Scientist: The target is a DUF4174 domain-containing protein from Mucilaginibacter, and the binder is a nanobody.

Target sequence: MLKHLIVGMLVIGTYTQHTTKRTLLLFADKSSQNALKHQQQLLQADNAGLLQRDVDIKICDPKGATGKSNHVSSGFTVILIGKDKGEKLRSHQPVTSQKLFGVIDAMPMRKEEMAHTDLEE

Starting nanobody: QVQLVESGGGLVQPGGSLRLSCAASGSTSSLRRMGWYRQAPGEQRESVASMYSSGVEYYADSVKGRFTISRDNAKNTVALQMNSLKPEDTAVYYCHAAGPRRGRLVQYWGQGTQVTVSS

Modelled complex:
Amino acid sequence: MLKHLIVGMLVIGTYTQHTTKRTLLLFADKSSQNALKHQQQLLQADNAGLLQRDVDIKICDPKGATGKSNHVSSGFTVILIGKDKGEKLRSHQPVTSQKLFGVIDAMPMRKEEMAHTDLEE
Amino acid sequence: QVQLVESGGGLVQPGGSLRLSCAASGSTSSLRRMGWYRQAPGEQRESVASMYSSGVEYYADSVKGRFTISRDNAKNTVALQMNSLKPEDTAVYYCHAAGPRRGRLVQYWGQGTQVTVSS
Repeated sequence: MLKHLIVGMLVIGTYTQHTTKRTLLLFADKSSQNALKHQQQLLQADNAGLLQRDVDIKICDPKGATGKSNHVSSGFTVILIGKDKGEKLRSHQPVTSQKLFGVIDAMPMRKEEMAHTDLEE
Repeated sequence: QVQLVESGGGLVQPGGSLRLSCAASGSTSSLRRMGWYRQAPGEQRESVASMYSSGVEYYADSVKGRFTISRDNAKNTVALQMNSLKPEDTAVYYCHAAGPRRGRLVQYWGQGTQVTVSS
């Protein structure tokens, strides 16, 4: 319908110019380096799935500005931030890629992304 | 549409050093990871080192401490400094870049550059 097409065109234009990505924040201090290493190994094993889902990884000091903004002060914490800038997952233990992908794949925006992928294959 | 151009391969003696460079051109804003793979004759291609756009680095265990990946300024260039080279490092080295497009993974490969470690 015309409203859908006009909104779709504006959303498509805005969407194609929108560079927001999902962000996985990994907080670790000196006492939690083993948890960080474990988390990085899990993520590297499923790197293709992370890239497909537009996930960027950042390693952060809990005592820095990002830690303060996310209410993290020490130890190991992993936080998933969605494209709407909302917190979607928080854990003080390494998370599996299966859990992470399950959270992302349930999001409405992710479902819309997948609705467009097979048109060119 | 991204093109990757490698340089820096060659012949070197064991214990020597080489620096590989890869420049990306085209629609590079969607790239999320760049790095290096290698393939020796009769072997499968294996990941050597990679860097995410955030600066996070990954290395294969066999090269940790000897190889360093870096981003060379704002020119969408990634480099691999290879020190203490061994005959086992002999392979064709490929620049690789990847990112999402419409919810799927898109990957690009360079043509490869030969690295030979031999006396």

Where do they meet?

Colleague: The nanobody's three CDR loops cover a helix bearing target Asn47 and Leu51, the strand around Ile57, and the stretch from Arg110 to Glu121. Structures and binding effects here are all computed, with nothing measured. Numbering is sequential along each chain, without an antibody scheme. The best design so far is the template.

Scientist: The first candidate has asparagine in place of Tyr52 and Tyr58, arginine in place of Val56 and histidine in place of Arg102. The tyrosines touch target Asn47 and Gln44, the valine Ile57 and Ile59, and the arginine Glu120. Would ordering it give me a better predicted binder?

Colleague: No, a worse one, with no reliable pose. Losing both rings and a salt bridge may contribute.

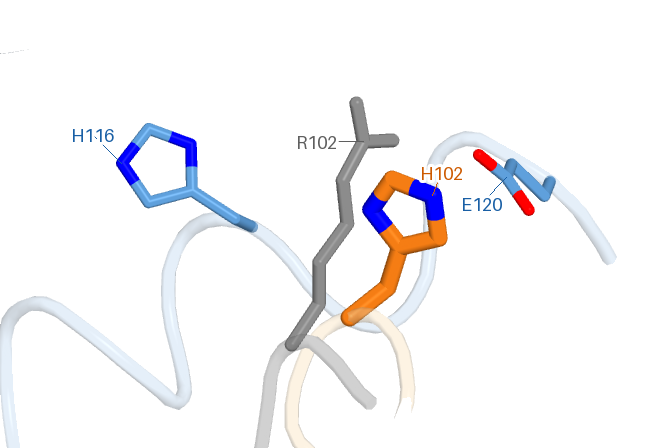
Histidine in place of Arg102, overlaid on the template near target His116 and Glu120, with old side chains gray, new ones orange and target residues blue. Throughout, dashed lines are the polar contacts of just the one model drawn; a bond that most other predictions lack is treated as absent in the text.

Scientist: Take tryptophan in place of Arg32, which pairs with target Asp54, and histidine in place of Tyr58, which lies against Gln44. Is this predicted to bind more strongly?

Colleague: No, more weakly, and its placement is uncertain. Tryptophan cannot form that salt bridge, though either change could be responsible.

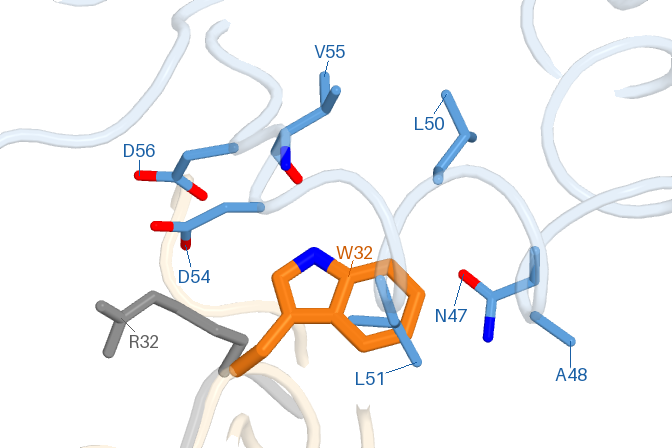
Tryptophan in place of Arg32, overlaid near target Leu51 and Asp54.

Scientist: What does methionine in place of Arg33, with phenylalanine in place of Tyr58, do to the modelled complex? The old residues touch target Asn47 and Leu51, and Gln44, respectively.

Colleague: It strengthens it greatly, and this becomes the template. Methionine keeps both contacts, phenylalanine adds target Gln40 and Ile57, and the backbone of binder Tyr59 hydrogen-bonds to Gln44. Shedding a charge and a hydroxyl plausibly suits this partly nonpolar surface, but the credit is shared.

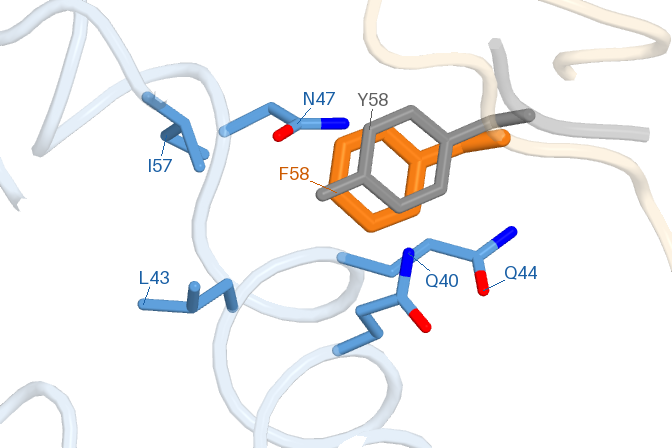
Phenylalanine in place of Tyr58, with target Gln40, Gln44 and Ile57.

Scientist: Consider lysine in place of Arg32, arginine in place of Tyr52 and threonine in place of Gly103. The originals bond to target Asp54, Asn47 and Gln52, respectively. Is that a predicted gain in affinity?

Colleague: Yes, and all three carry forward. Lysine trades the salt bridge for contact with target Leu51, while arginine bonds to Asn47 and the backbones of Asn47 and Val55. Threonine keeps the backbone bond to Gln52, nestles against Arg110, Glu113 and Met114, and hydrogen-bonds to Thr117, apparently filling space glycine leaves empty.

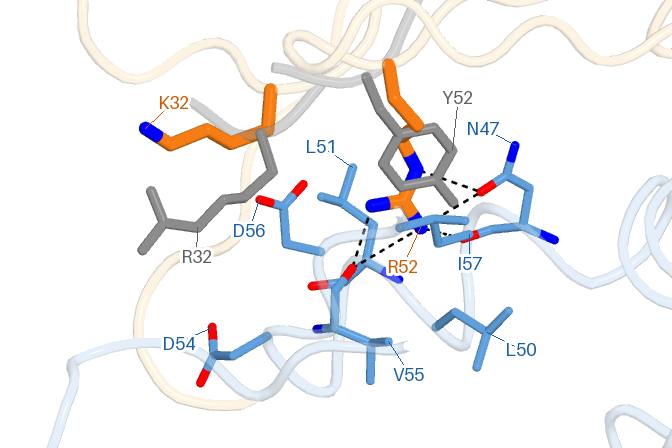
Arginine in place of Tyr52 and lysine in place of Arg32, with target Asn47, Leu51 and Val55.

Scientist: Now tryptophan in place of Ala98, isoleucine in place of Arg102 and glycine in place of Thr103. The alanine grazes target Leu51, the arginine pairs with Glu120 and the threonine bonds to Thr117. Is that neutral in the predictions?

Colleague: No, it's very detrimental, leaving no dependable pose. CDR3 gives up two anchoring side chains, and tryptophan may crowd the loop.

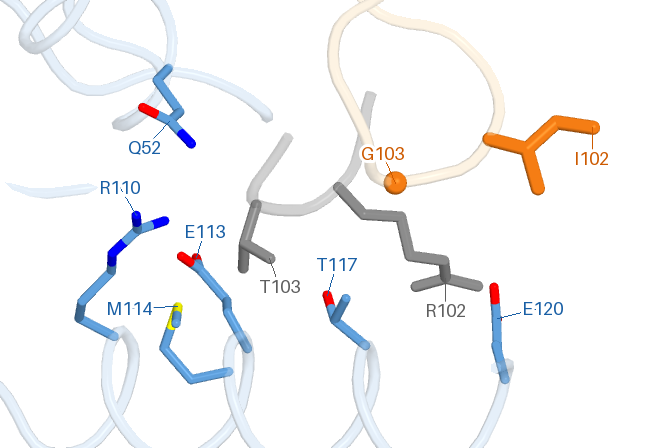
Glycine in place of Thr103 and isoleucine in place of Arg102, overlaid near target Thr117 and Glu120.

Scientist: Take glycine in place of Ser50, alanine in place of Ser54, asparagine in place of Glu57 and leucine in place of Arg104. These bond to target Asn47, Ile57, Gln40 and Glu121, respectively. Should I expect a better binder?

Colleague: No, a far worse one, without a settled position. Two hydroxyls and a salt bridge disappear together, so the cause is unclear.

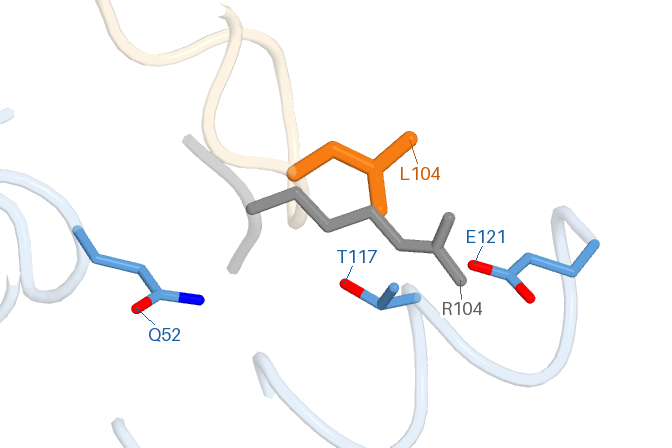
Leucine in place of Arg104, overlaid near target Thr117 and Glu121.

Scientist: Then aspartate in place of Ser54, histidine in place of Tyr59, glycine in place of Ala98 and valine in place of Arg102. The serine bonds to target Ile57's backbone, the arginine to Glu120, and the others only brush Gln44 and Leu51. Is stronger binding predicted?

Colleague: No, much weaker, with no trustworthy pose. The salt bridge is again impossible, and the new aspartate might repel target Asp56.

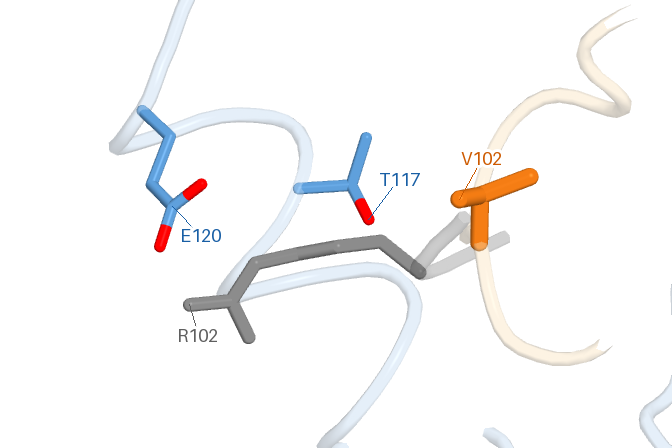
Valine in place of Arg102, overlaid near target Thr117 and Glu120.

Scientist: What happens with tyrosine in place of Met33 and Arg52, tryptophan in place of Ser53 and leucine in place of Phe58? The serine has no lasting partner, while the others surround target Asn47.

Colleague: The modelled complex weakens greatly and its geometry is uncertain. Three new rings may overcrowd the interface, while leucine offers less surface than phenylalanine.

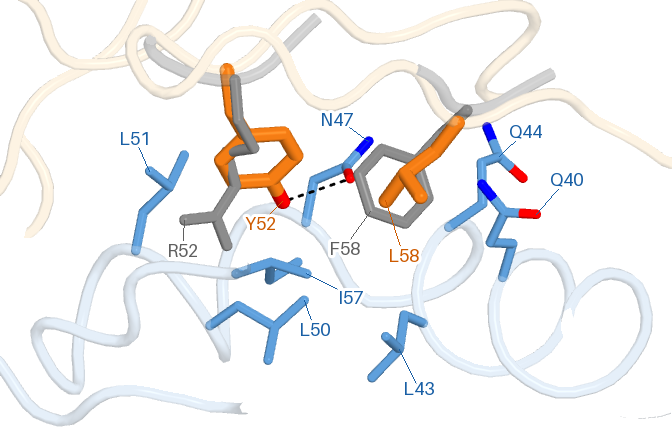
Leucine in place of Phe58 and tyrosine in place of Arg52, with target Gln44, Asn47 and Ile57.

Scientist: Does arginine in place of Lys32, with tyrosine in place of Arg52, raise predicted affinity? The lysine rests on target Leu51, and the arginine bonds to Asn47 and Val55.

Colleague: No, it reduces it. Binder Arg32 regains target Asp54, and tyrosine still bonds to Asn47. However, the bonds from position 52 to the target backbone vanish, as do binder Ser50's to Asn47 and Glu57's to Gln40, which may outweigh the gain.

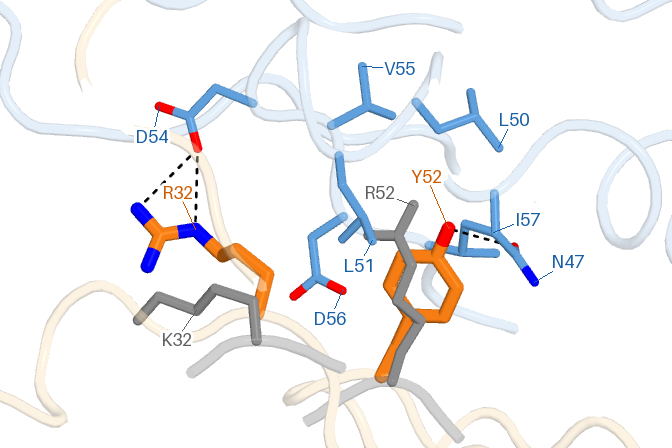
Tyrosine in place of Arg52 and arginine in place of Lys32, with target Asn47, Asp54 and Val55.

Scientist: Is arginine in place of Lys32, with glutamate in place of Gln107, predicted to be neutral? The lysine touches target Leu51, and the glutamine has no regular partner.

Colleague: No, it's detrimental. Arginine pairs with target Asp54 and glutamate finds no partner. Binder Ser50 and Glu57 again lose their bonds, suggesting that reaching Asp54 shifts CDR2.

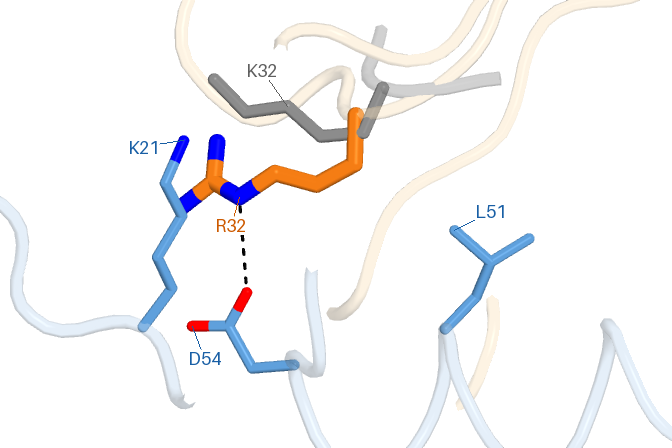
Arginine in place of Lys32, with target Lys21, Leu51 and Asp54.

Scientist: Would tyrosine in place of Phe58 and serine in place of Tyr59 give a better predicted binder? The phenylalanine spans target Gln40, Leu43, Gln44, Asn47 and Ile57, while the tyrosine skims Gln44.

Colleague: No, a far worse one, lacking a reliable pose. An added hydroxyl may fit badly in that snug spot, though the serine could contribute.

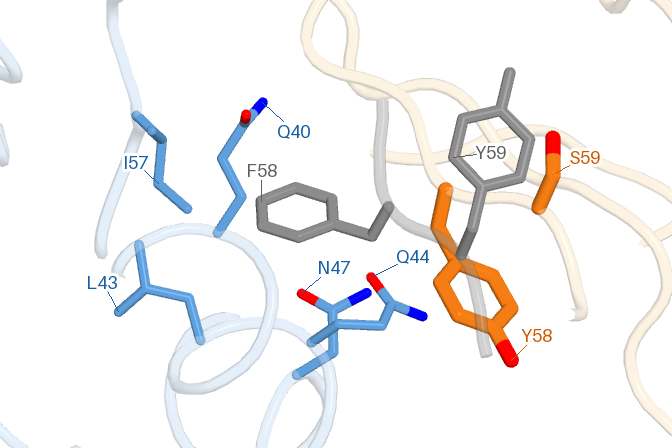
Tyrosine in place of Phe58 and serine in place of Tyr59, with target Leu43, Gln44 and Ile57.

Scientist: Take tyrosine in place of Met33 and Arg52, both against target Asn47 and Leu51, and glycine in place of Thr103, which bonds to Thr117. Is tighter binding expected?

Colleague: No, far weaker, and the placement is doubtful. Two rings may compete for room as threonine's packing disappears.

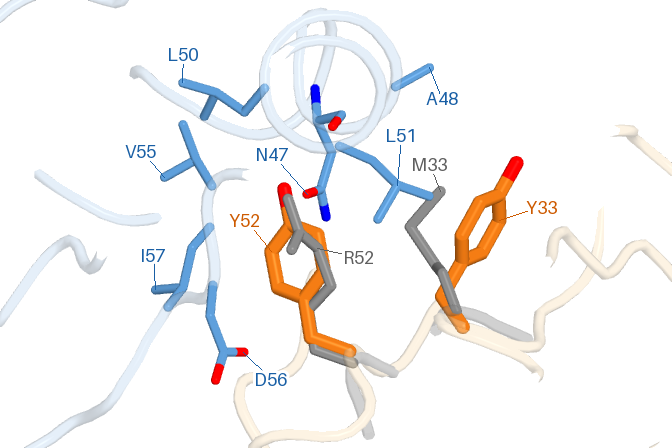
Tyrosine in place of Arg52 and Met33, overlaid near target Asn47 and Leu51.

Scientist: What does the complex make of lysine in place of Ser50, tyrosine in place of Arg52, leucine in place of Arg102 and glutamate in place of Leu105? The first two originals bond to target Asn47, the third to Glu120, and the last covers Ala48 and Leu51.

Colleague: It is predicted to weaken greatly, with no clear pose. A charge against that nonpolar patch is one plausible cause among several.

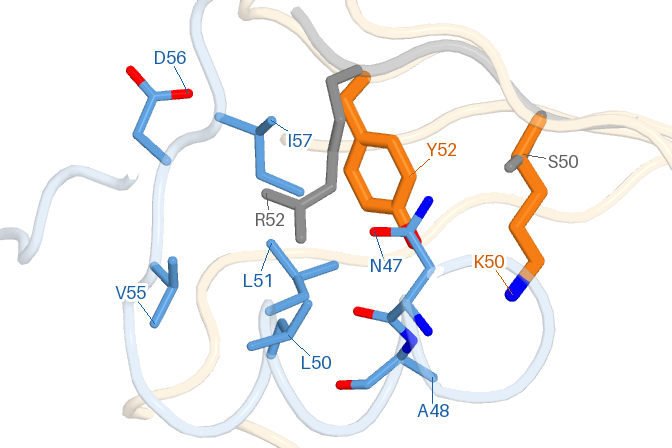
Tyrosine in place of Arg52 and lysine in place of Ser50, overlaid near target Asn47 and Leu51.

Scientist: Is glutamate in place of Ser54 and Tyr59, with alanine in place of Thr103, a predicted gain? The serine bonds to target Ile57's backbone, the tyrosine brushes Gln44 and the threonine bonds to Thr117.

Colleague: No, affinity falls sharply and the pose is unreliable. Alanine lacks threonine's hydroxyl, and glutamate at 54 may sit poorly near target Asp56.

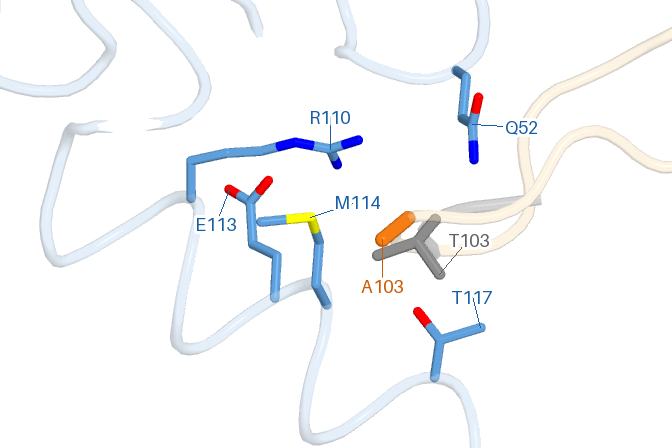
Alanine in place of Thr103, with target Met114 and Thr117.

Scientist: Is threonine in place of Ser54, with aspartate in place of Glu57, neutral in the model? The originals bond to target Ile57 and Gln40.

Colleague: No, it's very detrimental, and no pose is convincing. The contacts don't explain why such conservative changes cost so much.

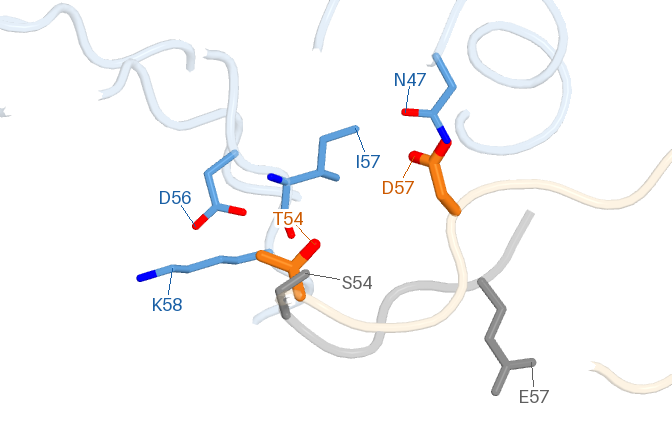
Aspartate in place of Glu57 and threonine in place of Ser54, overlaid near target Asp56 and Ile57.

Scientist: Consider arginine in place of Lys32, tyrosine in place of Arg52, glutamate in place of Ser53 and serine in place of Tyr59. The first two originals touch target Leu51, the serine nothing consistently, and the tyrosine Gln44 faintly. Should I expect a better binder?

Colleague: Yes, and it becomes the template. Binder Arg32 bonds to target Thr19 and Asp54, Tyr52 to Asn47, and Ser54 switches to Asp56. Glu53 forms a salt bridge with target Lys21, despite nearby Asp56, while Ser59 has no partner. The first two changes alone fare worse, so the other pair makes the difference, probably through that bridge.

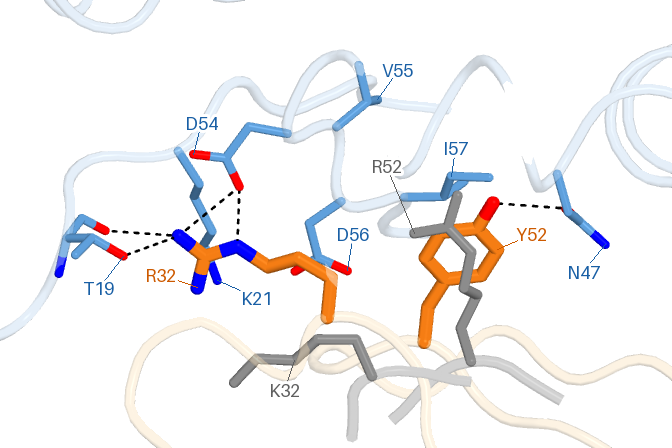
Tyrosine in place of Arg52 and arginine in place of Lys32, with target Thr19, Asn47 and Asp54.

Scientist: Is arginine in place of Met33, with glycine in place of Thr103, predicted to bind more strongly? The methionine covers target Asn47 and Leu51, and the threonine lies against Arg110, Glu113 and Met114.

Colleague: No, much more weakly, so the template stays. Arginine hydrogen-bonds to target Asn47, but glycine hardly reaches threonine's partners, and CDR2 loses bonds to Asp56. Lost packing is a likely contributor, though neither change is isolated.

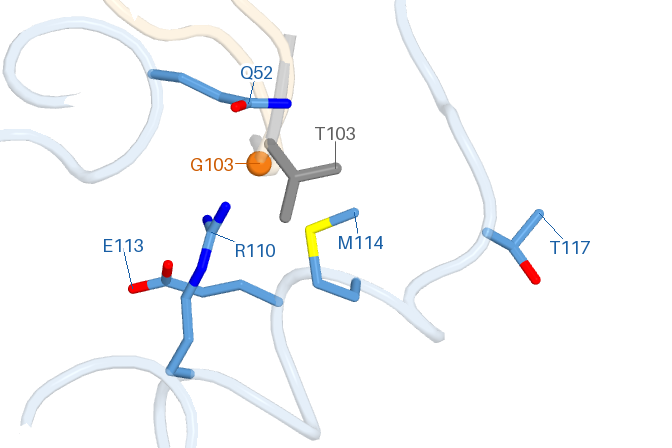
Glycine in place of Thr103, with target Arg110, Glu113, Met114 and Thr117.

Scientist: Which design is best overall?

Colleague: The template with Glu53, predicted to bind far better than the start, with a confident interface. Its other differences are Met33, Phe58, Ser59 and Thr103.

Final nanobody: QVQLVESGGGLVQPGGSLRLSCAASGSTSSLRMMGWYRQAPGEQRESVASMYESGVEFSADSVKGRFTISRDNAKNTVALQMNSLKPEDTAVYYCHAAGPRRTRLVQYWGQGTQVTVSS

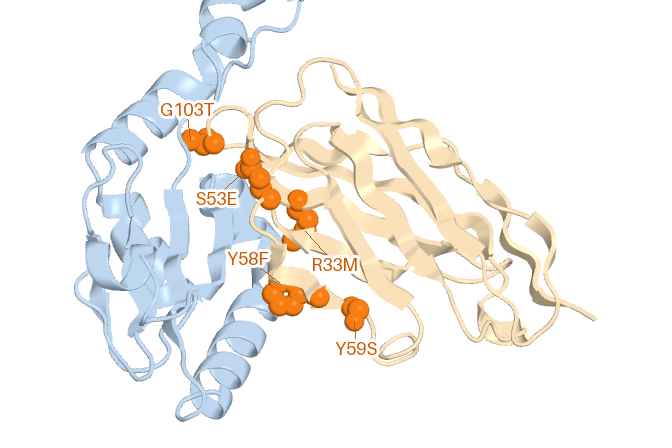
The whole final complex, target pale blue and binder pale orange, with side chains that differ from the start as orange spheres.

Scientist: What does this target want from a binder?

Colleague: The predictions favor nonpolar side chains along its helix and strand: binder Met33 and Leu105 on target Leu51, Val56 on Ile57, and Phe58 against Gln44. Binder Thr103 supplies a compact, hydroxyl-bearing fit beside target Met114 and Thr117.

They also favor matched charges: binder Arg102 and Arg104 facing target Glu120 and Asp118, and Arg32 with Glu53 facing Asp54 and Lys21. Binder position 52 bonds to target Asn47, through arginine alongside Lys32 or tyrosine alongside Arg32 and Glu53.

They disfavor shrinking binder Thr103, replacing Ser54 or Arg102, and putting tyrosine at 33 or polar groups at 58. Those changes always come with others, so each warning is an inference.